# Editing a nanobody against a LysR substrate-binding domain

The target is a LysR substrate-binding domain-containing protein, and the binder is a 123-residue nanobody. All structures and binding effects described here are computed, not measured.

Target sequence: MTDPQVSPAFRLAYVPGATPAKWVRIWNERFPVVPLTLHAVPAAEACDVLRAGRADAGLVRLPVDRTYFSAIPLYTETTVVVVPKDHVITAADEVTVADLADEVLFHPLDDVFAWDRPPGEPAFERPATTEDAVELVAAGVGLLVVPQSLARLHHRRDLTYRPVADAPQSAVALAWPEEATTDLVEDFIGIVRGRTVNSSRGRKTTEPEPPKAKAGARRKPAAGKAAARNPRGGSDASKGAKRRKPRRRG

Starting nanobody: QVQLVETGGGLVQAGGSLRLSCVASGGTFNIRSYGWFRQAPGKERDFVAGIKLKAGSIYYQDSVKGRFTISRDNAKNTVYLQMNSLKPEDTAVYYCKATYRVRSLPLGMGSVWGRGTLVTVSS

Co-folded model of the target and the binder:
């Protein structure tokens, strides 16, 4: 009698404003018998969740402790100032940090920016969360500088936002404990790096971008093979494929 | 307590000019910006022009760019709106607004409005 093996799950944490859907869709296409579960976590807790092994990897905001975590930067976001719709700043398409010098700016305790010199005038108290800070902006008592995804997440009808052209940008990365680089983690790394299912190192990927018409009217990135070992004992994933310079695609 | 008084409204023919003044008193060292807004009959109050005192930035609604100019005289605690090439659609009550740093805990910014001055532009 042979029980079917239960496939392990891949647990992906993500912080507010991160949008894993594209990579989750690719995972489900490539590894249909290995469930991916999503774990929304507060930004302040994300690294602790990973340290505790409560997720296998996470979409987190940089910086992270690189002595403990490996991280792959994925994208940066436009930084915006959140304002009431009747605020004078809405007369401009964008502003600079210097344009905020007259404003009270909130710096919530979960703030994702590490300012050298915080812009504007500080509020007397720091709000506990970004959501609390948004409520204070709606009350007309100051403004808030955040990544655009957080402005969208906390959208309110009485608020809008404008780009802050010279502000620091927040970067979202895939992070995981370096010493816990499992085969499933390697499979997800391949997806975020755009590796295909063929072959150089036994990785598979579906490109998130359009077709492989290399001589087409669209310029596409190079395709390739990924490193493979079949890391998952209970899953059917033989490690798949690699791209060009397969080892270096990493 | 910051208080604002607007003057300079009146009746003017299309193509004409007016200069509005807004005099601030009380706690003026806390003021961080001035703005002019207007409210036409049956409409919501709209932004017209604004000036930031520390940053120096000046903002205009698109419909008044090139025709209106905001300026200030810090010695007189006065902000001005020079309105040139006036059109009938500029007819409104014009309000001055100041924003100011609130020094008492736990606050950030406050604002205050003047009582408004009527501008009527006849065809």
């Amino acid at each position: 009698m042979t029980d079917p093996q239960v496939s392990p799950a891949f647990r992906l944490a993500y912080v507010p404003g991160a949008t894993p859907a594209k990579w989750v869709r690719i995972w489900n296409e490539r590894f249909p018998v290995v469930p991916l579960t999503l774990h929304a976590v507060p930004a302040a807790e994300a690294c602790d969740v990973l340290r505790a092994g409560r997720a296998d990897a996470g979409l987190v905001r940089l910086p992270v402790d690189r002595t403990y975590f490996s991280a792959i930067p994925l994208y940066t976001e436009t930084t915006v100032v959140v304002v009431p719709k009747d605020h004078v700043i809405t007369a401009a398409d964008e502003v600079t940090v210097a344009d905020l010098a007259d404003e009270v700016l909130f710096h919530p305790l979960d703030d994702v920016f590490a300012w050298d010199r915080p812009p504007g005038e500080p509020a007397f108290e720091r709000p506990a969360t970004t959501e609390d800070a948004v409520e204070l902006v709606a009350a007309g008592v100051g403004l808030l500088v955040v990544p655009q995804s957080l402005a969208r997440l906390h959208h309110r009808r009485d608020l809008t936002y404008r780009p802050v052209a010279d502000a620091p940008q927040s970067a979202v990365a895939l992070a995981w404990p370096e010493e816990a680089t499992t085969d499933l983690v390697e499979d997800f790394i391949g997806i975020v790096r755009g590796r295909t299912v063929n072959s150089s190192r036994g990785r598979k990927t579906t490109e998130p971008e359009p077709p492989k018409a290399k001589a087409g009217a669209r310029r596409k990135p190079a395709a390739g093979k990924a490193a493979a070992r079949n890391p998952r004992g209970g899953s059917d994933a033989s490690k798949g494929a690699k791209r060009r310079k397969p080892r270096r695609r990493g | 307590q910051v208080q604002l008084v607007e003057t300079g409204g009146g009746l003017v023919q299309a193509g004409g000019s007016l200069r509005l003044s807004c005099v601030a008193s009380g706690g003026t060292f806390n003021i961080r910006s001035y703005g002019w807004f207007r409210q036409a009959p049956g409409k919501e109050r709209d932004f017209v022009a604004g000036i930031k005192l520390k940053a120096g930035s000046i903002y205009y609604q698109d419909s008044v760019k090139g025709r209106f100019t905001i300026s200030r005289d810090n010695a007189k605690n006065t902000v001005y709106l020079q309105m040139n090439s006036l059109k009938p659609e500029d007819t409104a009550v014009y309000y001055c607004k100041a924003t100011y740093r609130v020094r008492s805990l736990p606050l950030g910014m406050g604002s205050v409005w003047g009582r408004g001055t009527l501008v009527t532009v006849s065809s």

Numbering is sequential along each chain, not by an antibody scheme. The target site combines acidic residues (Asp99, Asp102, Glu103, Glu121, Glu125) with nonpolar ones, including Val88, Ala91, Ala92, Val104, Phe124 and Val141. The nanobody meets it with all three CDR loops and framework Phe47. Each candidate is built on, and compared with, the best design so far.

## Tyr59Met and Gly108Asp

Tyr59Met with Gly108Asp sends computed binding sharply down, leaving no reliable pose. In the starting design, CDR2 Tyr59 rests on the target's Val88, Ala91 and Ala92, while CDR3 Gly108 grazes its Val104 and Val141. Methionine gives up a flat ring and aspartate puts charge beside nonpolar groups, so either could be responsible.

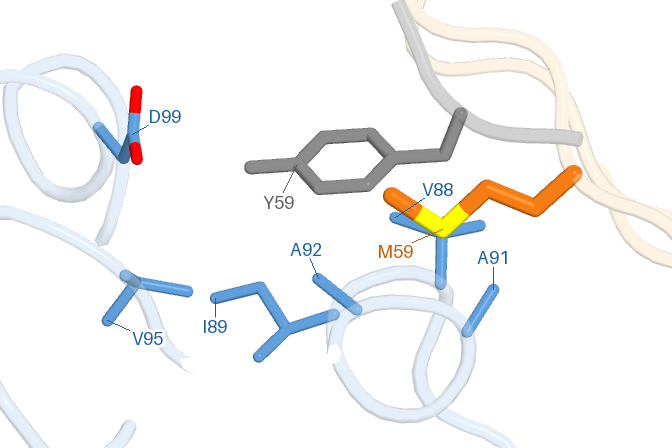
Tyr59Met near target Val88, Ala91 and Ala92, with the old side chain gray, the new one orange and target residues blue. Each close-up shows one of several predicted models, with close polar atoms joined by dashes; the discussion ignores those that don't recur across predictions.

## Arg32Lys and Ser57Asp

The modelled interaction gets much weaker with Arg32Lys and Ser57Asp, and no convincing complex emerges. CDR1 Arg32 originally lies against target Asp102 and forms a salt bridge with Glu121; CDR2 Ser57 hydrogen-bonds to target Asp99. Lysine preserves the positive charge, whereas aspartate would face another carboxylate, making repulsion a plausible cause.

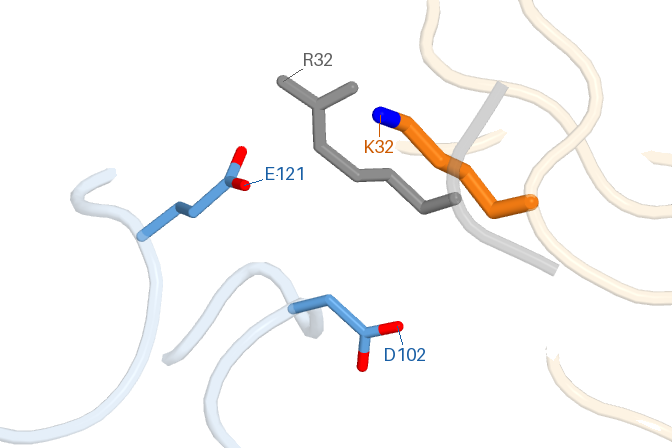
Arg32Lys beside target Asp102 and Glu121.

## Arg32Lys and Ala55Tyr

Pairing Arg32Lys with Ala55Tyr lowers computed binding. Lys32 keeps the salt bridge to target Glu121 but loses arginine's packing. In CDR2, Ala55 touches target Asp99 and makes a backbone hydrogen bond to Asp102; Tyr55 only leans on Asp102.

The binder's Lys54 and Ser57 also lose their hydrogen bonds, and new contacts from its Phe37 and Lys52 do not compensate. The bulky ring may displace the loop, though its effect is not isolated.

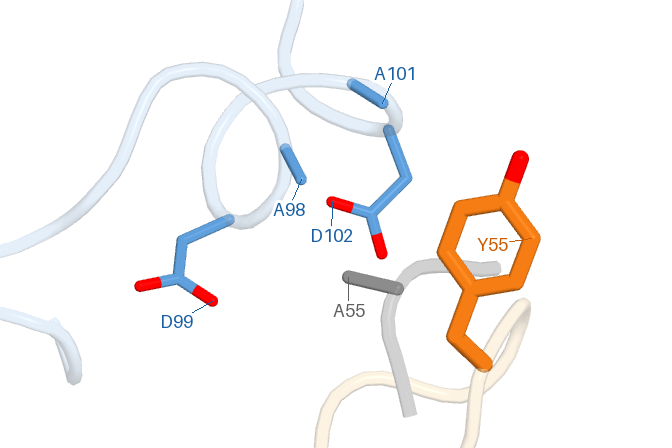
Ala55Tyr near target Asp99, Ala101 and Asp102.

## Ala55Leu and Tyr59Met

With Ala55Leu and Tyr59Met, computed binding falls steeply and the pose becomes uncertain. Leucine may crowd the spot where alanine sits against target Asp99, while methionine again removes the ring from the patch around target Val88.

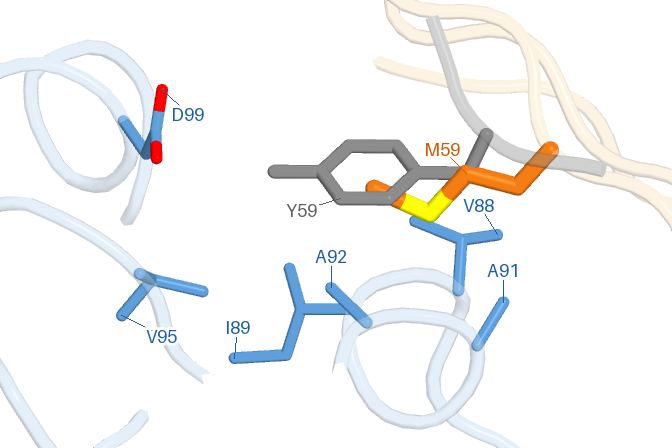
Tyr59Met among target Val88, Ile89, Ala91 and Ala92.

## Leu53Ile and Tyr59Arg

Leu53Ile plus Tyr59Arg makes the modelled interaction far weaker, with no dependable placement. CDR2 Leu53 only brushes target Asp102, and isoleucine is chemically similar. Arginine brings a charge to Tyr59's nonpolar resting place and seems the likelier problem.

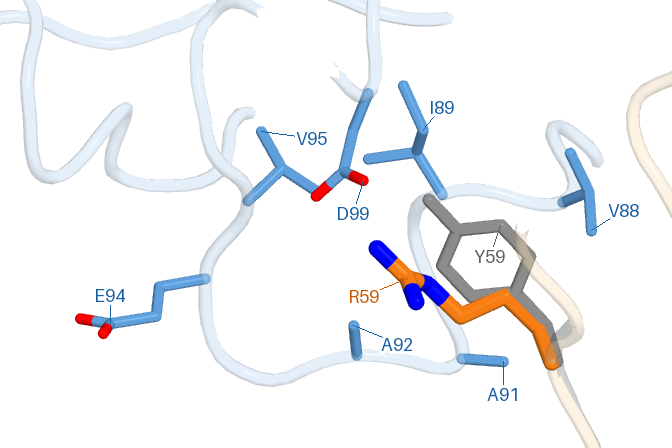
Tyr59Arg laid onto the earlier design's pose, near target Val88, Ala91 and Ala92.

## Ser57Thr and Pro106Lys

Computed binding is essentially unchanged by Ser57Thr and Pro106Lys. Threonine retains serine's hydroxyl and its hydrogen bond to target Asp99, adding some packing there. CDR3 Pro106 has no steady contact, and lysine only skims target Leu136 and Val141. Small gains and losses elsewhere appear to cancel, and neither edit is kept.

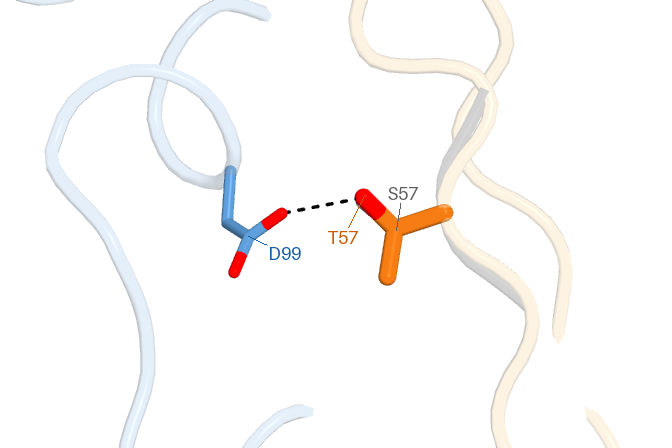
Ser57Thr next to target Asp99.

## Ser57Lys and Tyr59Asn

Ser57Lys and Tyr59Asn weaken the modelled interaction greatly, and the nanobody finds no trustworthy pose. Lysine complements target Asp99 in charge but may be too long to replace serine's hydrogen bond. Asparagine, small and polar, would cover little of the surface beneath Tyr59.

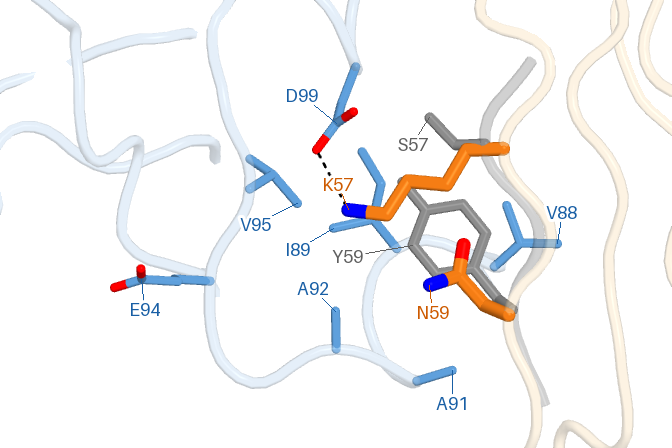
Tyr59Asn and Ser57Lys near target Val88, Ala92 and Asp99.

## Lys52Gly and Lys54Arg

The modelled interaction holds about level after Lys52Gly and Lys54Arg, both in CDR2. Glycine gives up Lys52's salt bridge to target Glu103 and its hydrogen bond to the Asp99 backbone. Arg54 preserves lysine's packing, backbone bond to target Asp102 and salt bridge to Glu121, and also packs against Glu121. Either Lys52 contributes little or arginine offsets its loss. The starting design stays in place.

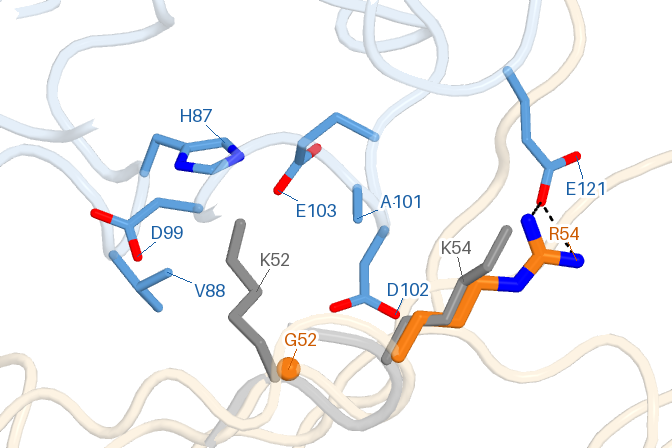
Lys54Arg and Lys52Gly near target Asp102, Glu103 and Glu121.

## Gly50Arg and Lys54Arg

Combining Gly50Arg with Lys54Arg brings a large drop in computed binding and no credible pose. Arg54 is tolerated in the previous candidate, so suspicion falls on CDR2 position 50. Glycine there lies just within reach of target Val88, where a long, charged side chain may not fit.

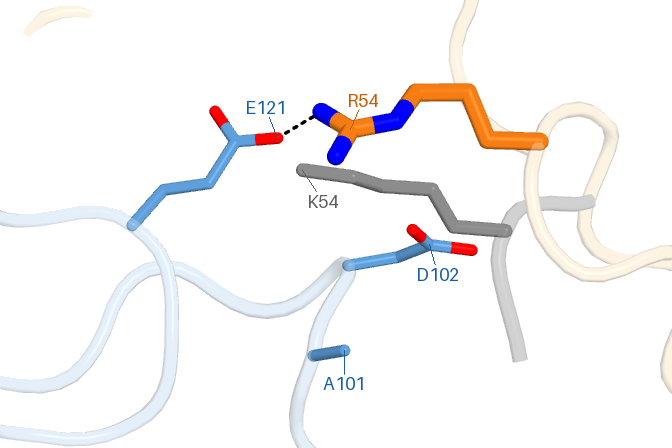
Lys54Arg beside target Ala101, Asp102 and Glu121.

## Pro106Tyr and Leu107Gly

Computed binding goes up with Pro106Tyr and Leu107Gly in CDR3. Where proline has no lasting contact, tyrosine lies against target Glu125, Pro127 and Leu136 and makes a backbone-to-backbone hydrogen bond with Phe124. Unlike proline, it has a backbone NH to offer, and its ring provides a broad surface.

Position 107 remains marginal, although glycine may help the loop adjust. Binder Lys52 loses its bond to the target's Asp99 backbone. Both edits carry forward.

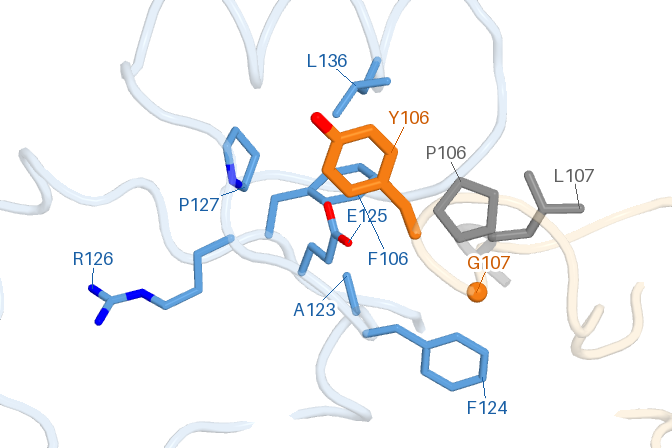
Pro106Tyr and Leu107Gly near target Phe124, Glu125, Pro127 and Leu136.

## Lys52Gly and Leu105Arg

Adding Lys52Gly and Leu105Arg strengthens the modelled interaction. CDR3 Leu105, by now without a steady partner, becomes an arginine that packs on target Glu125 and forms a salt bridge with it. Gly52 again forfeits the bridge to target Glu103, while binder Arg101 gains contact with target Phe124. The new charge pair is the likely benefit, though it is not tested alone. This becomes the best design so far.

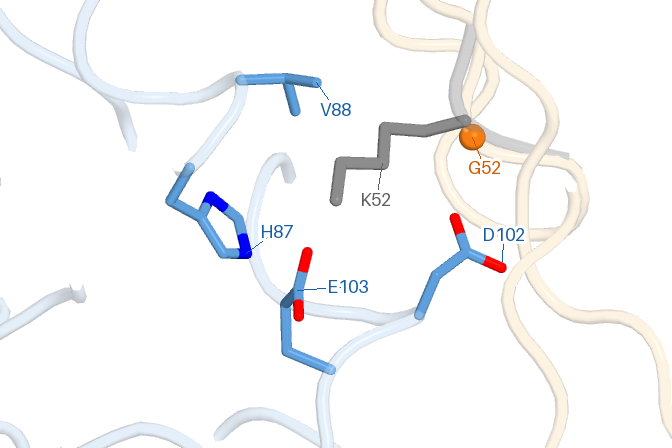
Lys52Gly near target Asp102 and Glu103.

## Arg101Pro and Tyr106His

Arg101Pro together with Tyr106His drives computed binding far down, without a settled pose. CDR3 Arg101 normally packs on target Val104 and Phe124, bridges to Glu121 and hydrogen-bonds to the Pro122 backbone. Proline can supply neither polar link and constrains the loop. Histidine offers a smaller, more polar ring where Tyr106 now covers the target's Phe106, Ala123, Glu125 and Leu136.

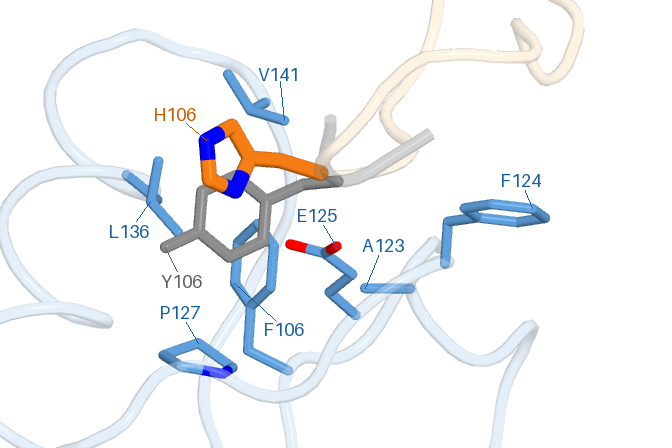
Tyr106His among target Phe106, Phe124, Glu125 and Leu136.

## Arg32Gln and Arg105Lys

A much weaker modelled interaction follows Arg32Gln and Arg105Lys, with no reliable complex to inspect. Neutral glutamine cannot reproduce Arg32's salt bridge to target Glu121. Lys105 could in principle still pair with target Glu125, so the lost charge is the more obvious suspect, but the edits cannot be separated.

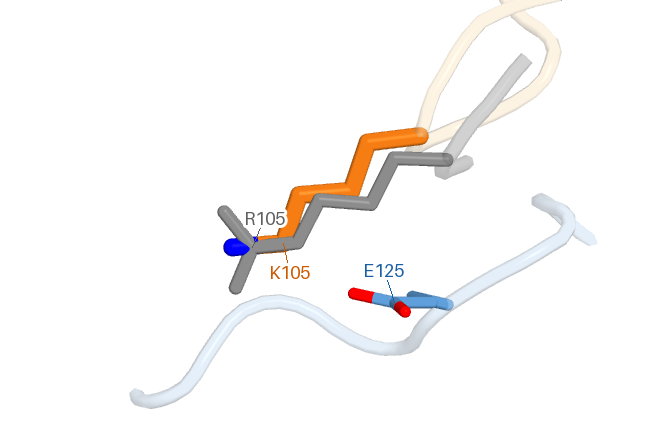
Arg105Lys beside target Glu125.

## Tyr59Asp and Arg101Gly

Computed binding drops heavily with Tyr59Asp and Arg101Gly, and the placement is unresolved. Aspartate puts a negative charge where Tyr59 lies on target Val88, Ile89 and Ala92. Glycine removes the side chain that reaches target Glu121 and Pro122. Either loss could be enough.

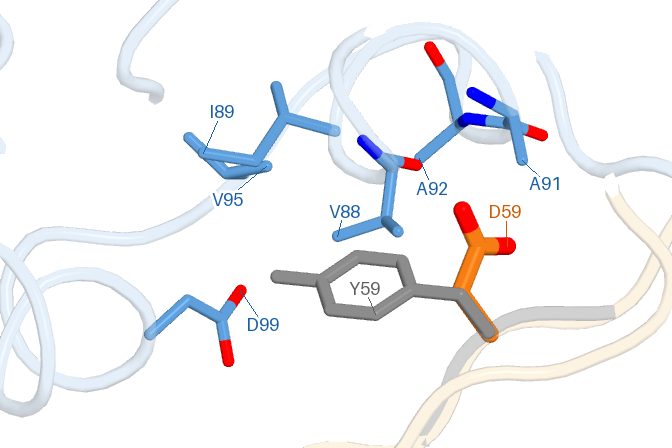
Tyr59Asp laid onto the earlier design's pose, near target Val88, Ile89 and Ala92.

## Tyr59Arg and Arg101Phe

Tyr59Arg and Arg101Phe leave the modelled interaction far weaker and the pose in doubt. Phenylalanine might still pack on target Val104, but cannot pair with Glu121, while Arg59 brings charge to the patch around target Val88. Although the binder keeps its net charge, the ring and the charge now seem poorly matched to their surroundings.

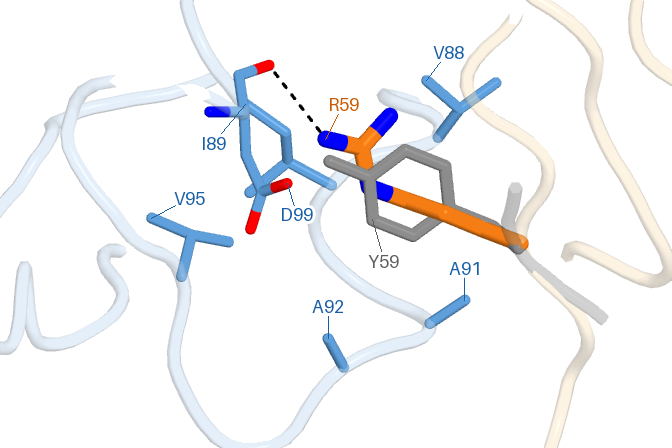
Tyr59Arg near target Val88, Ile89 and Ala92.

## Ala55Ser and Thr99Arg

Ala55Ser and Thr99Arg raise computed binding. Serine stays small, retains alanine's contacts and adds a hydrogen bond to target Asp102. In CDR3, Thr99 has no steady contact, whereas arginine forms a salt bridge with target Glu103, the former partner of Lys52, and hydrogen-bonds to the Gly140 backbone.

Binder Met109 gains packing on target Glu103 and Val141, while Arg101 and Tyr106 lose touch with target Phe124 and Ala123, respectively. Both edits plausibly help, and both are kept.

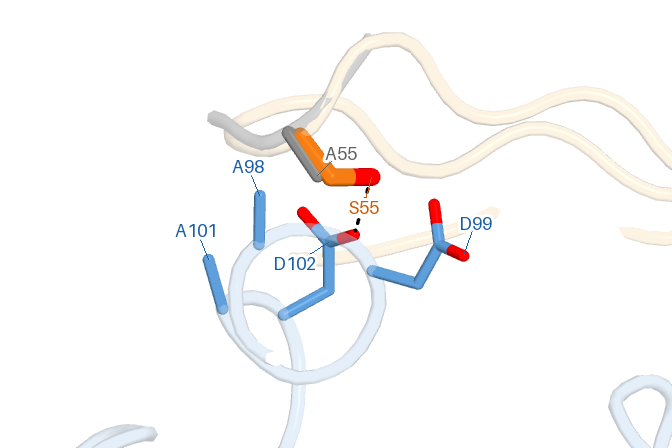
Ala55Ser beside target Asp99 and Asp102.

## The resulting design

The best design overall carries Lys52Gly, Ala55Ser, Thr99Arg, Leu105Arg, Pro106Tyr and Leu107Gly. Its computed binding is far above that of the starting nanobody, and its interface is predicted with confidence.

Final sequence: QVQLVETGGGLVQAGGSLRLSCVASGGTFNIRSYGWFRQAPGKERDFVAGIGLKSGSIYYQDSVKGRFTISRDNAKNTVYLQMNSLKPEDTAVYYCKARYRVRSRYGGMGSVWGRGTLVTVSS

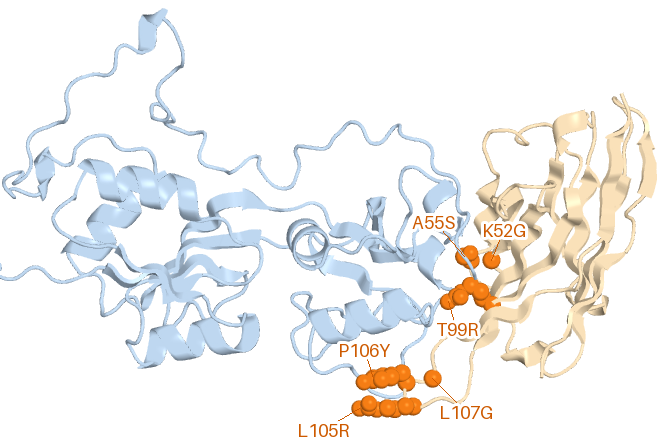
The whole final complex, with the target pale blue, the binder pale orange and side chains that differ from the start as orange spheres.

## What this target wants from a binder

The predictions favor positive side chains placed to meet particular target carboxylates: binder Arg32, Lys54 and Arg101 at Glu121, Arg99 at Glu103, and Arg105 at Glu125. Arginine also appears acceptable at position 54, and Lys52 can be given up. Near target Asp99 and Asp102, they favor small hydroxyl-bearing residues, with serine at binder position 55 and serine or threonine at 57.

The nonpolar surfaces suit broad hydrophobic side chains: binder Phe47 and Tyr59 around target Val88, Tyr106 against target Pro127 and Leu136, and Met109 on target Val104 and Val141. Backbone hydrogen bonds from CDR2 to target Asp102, and from CDR3 to target Phe124 and Val141, appear worth preserving.

The predictions argue against replacing binder Tyr59, Arg101 or Arg32, adding bulk at 50 or 55, or putting charge at 57 or 108. Every candidate changes two residues, so these preferences for single positions remain inferences.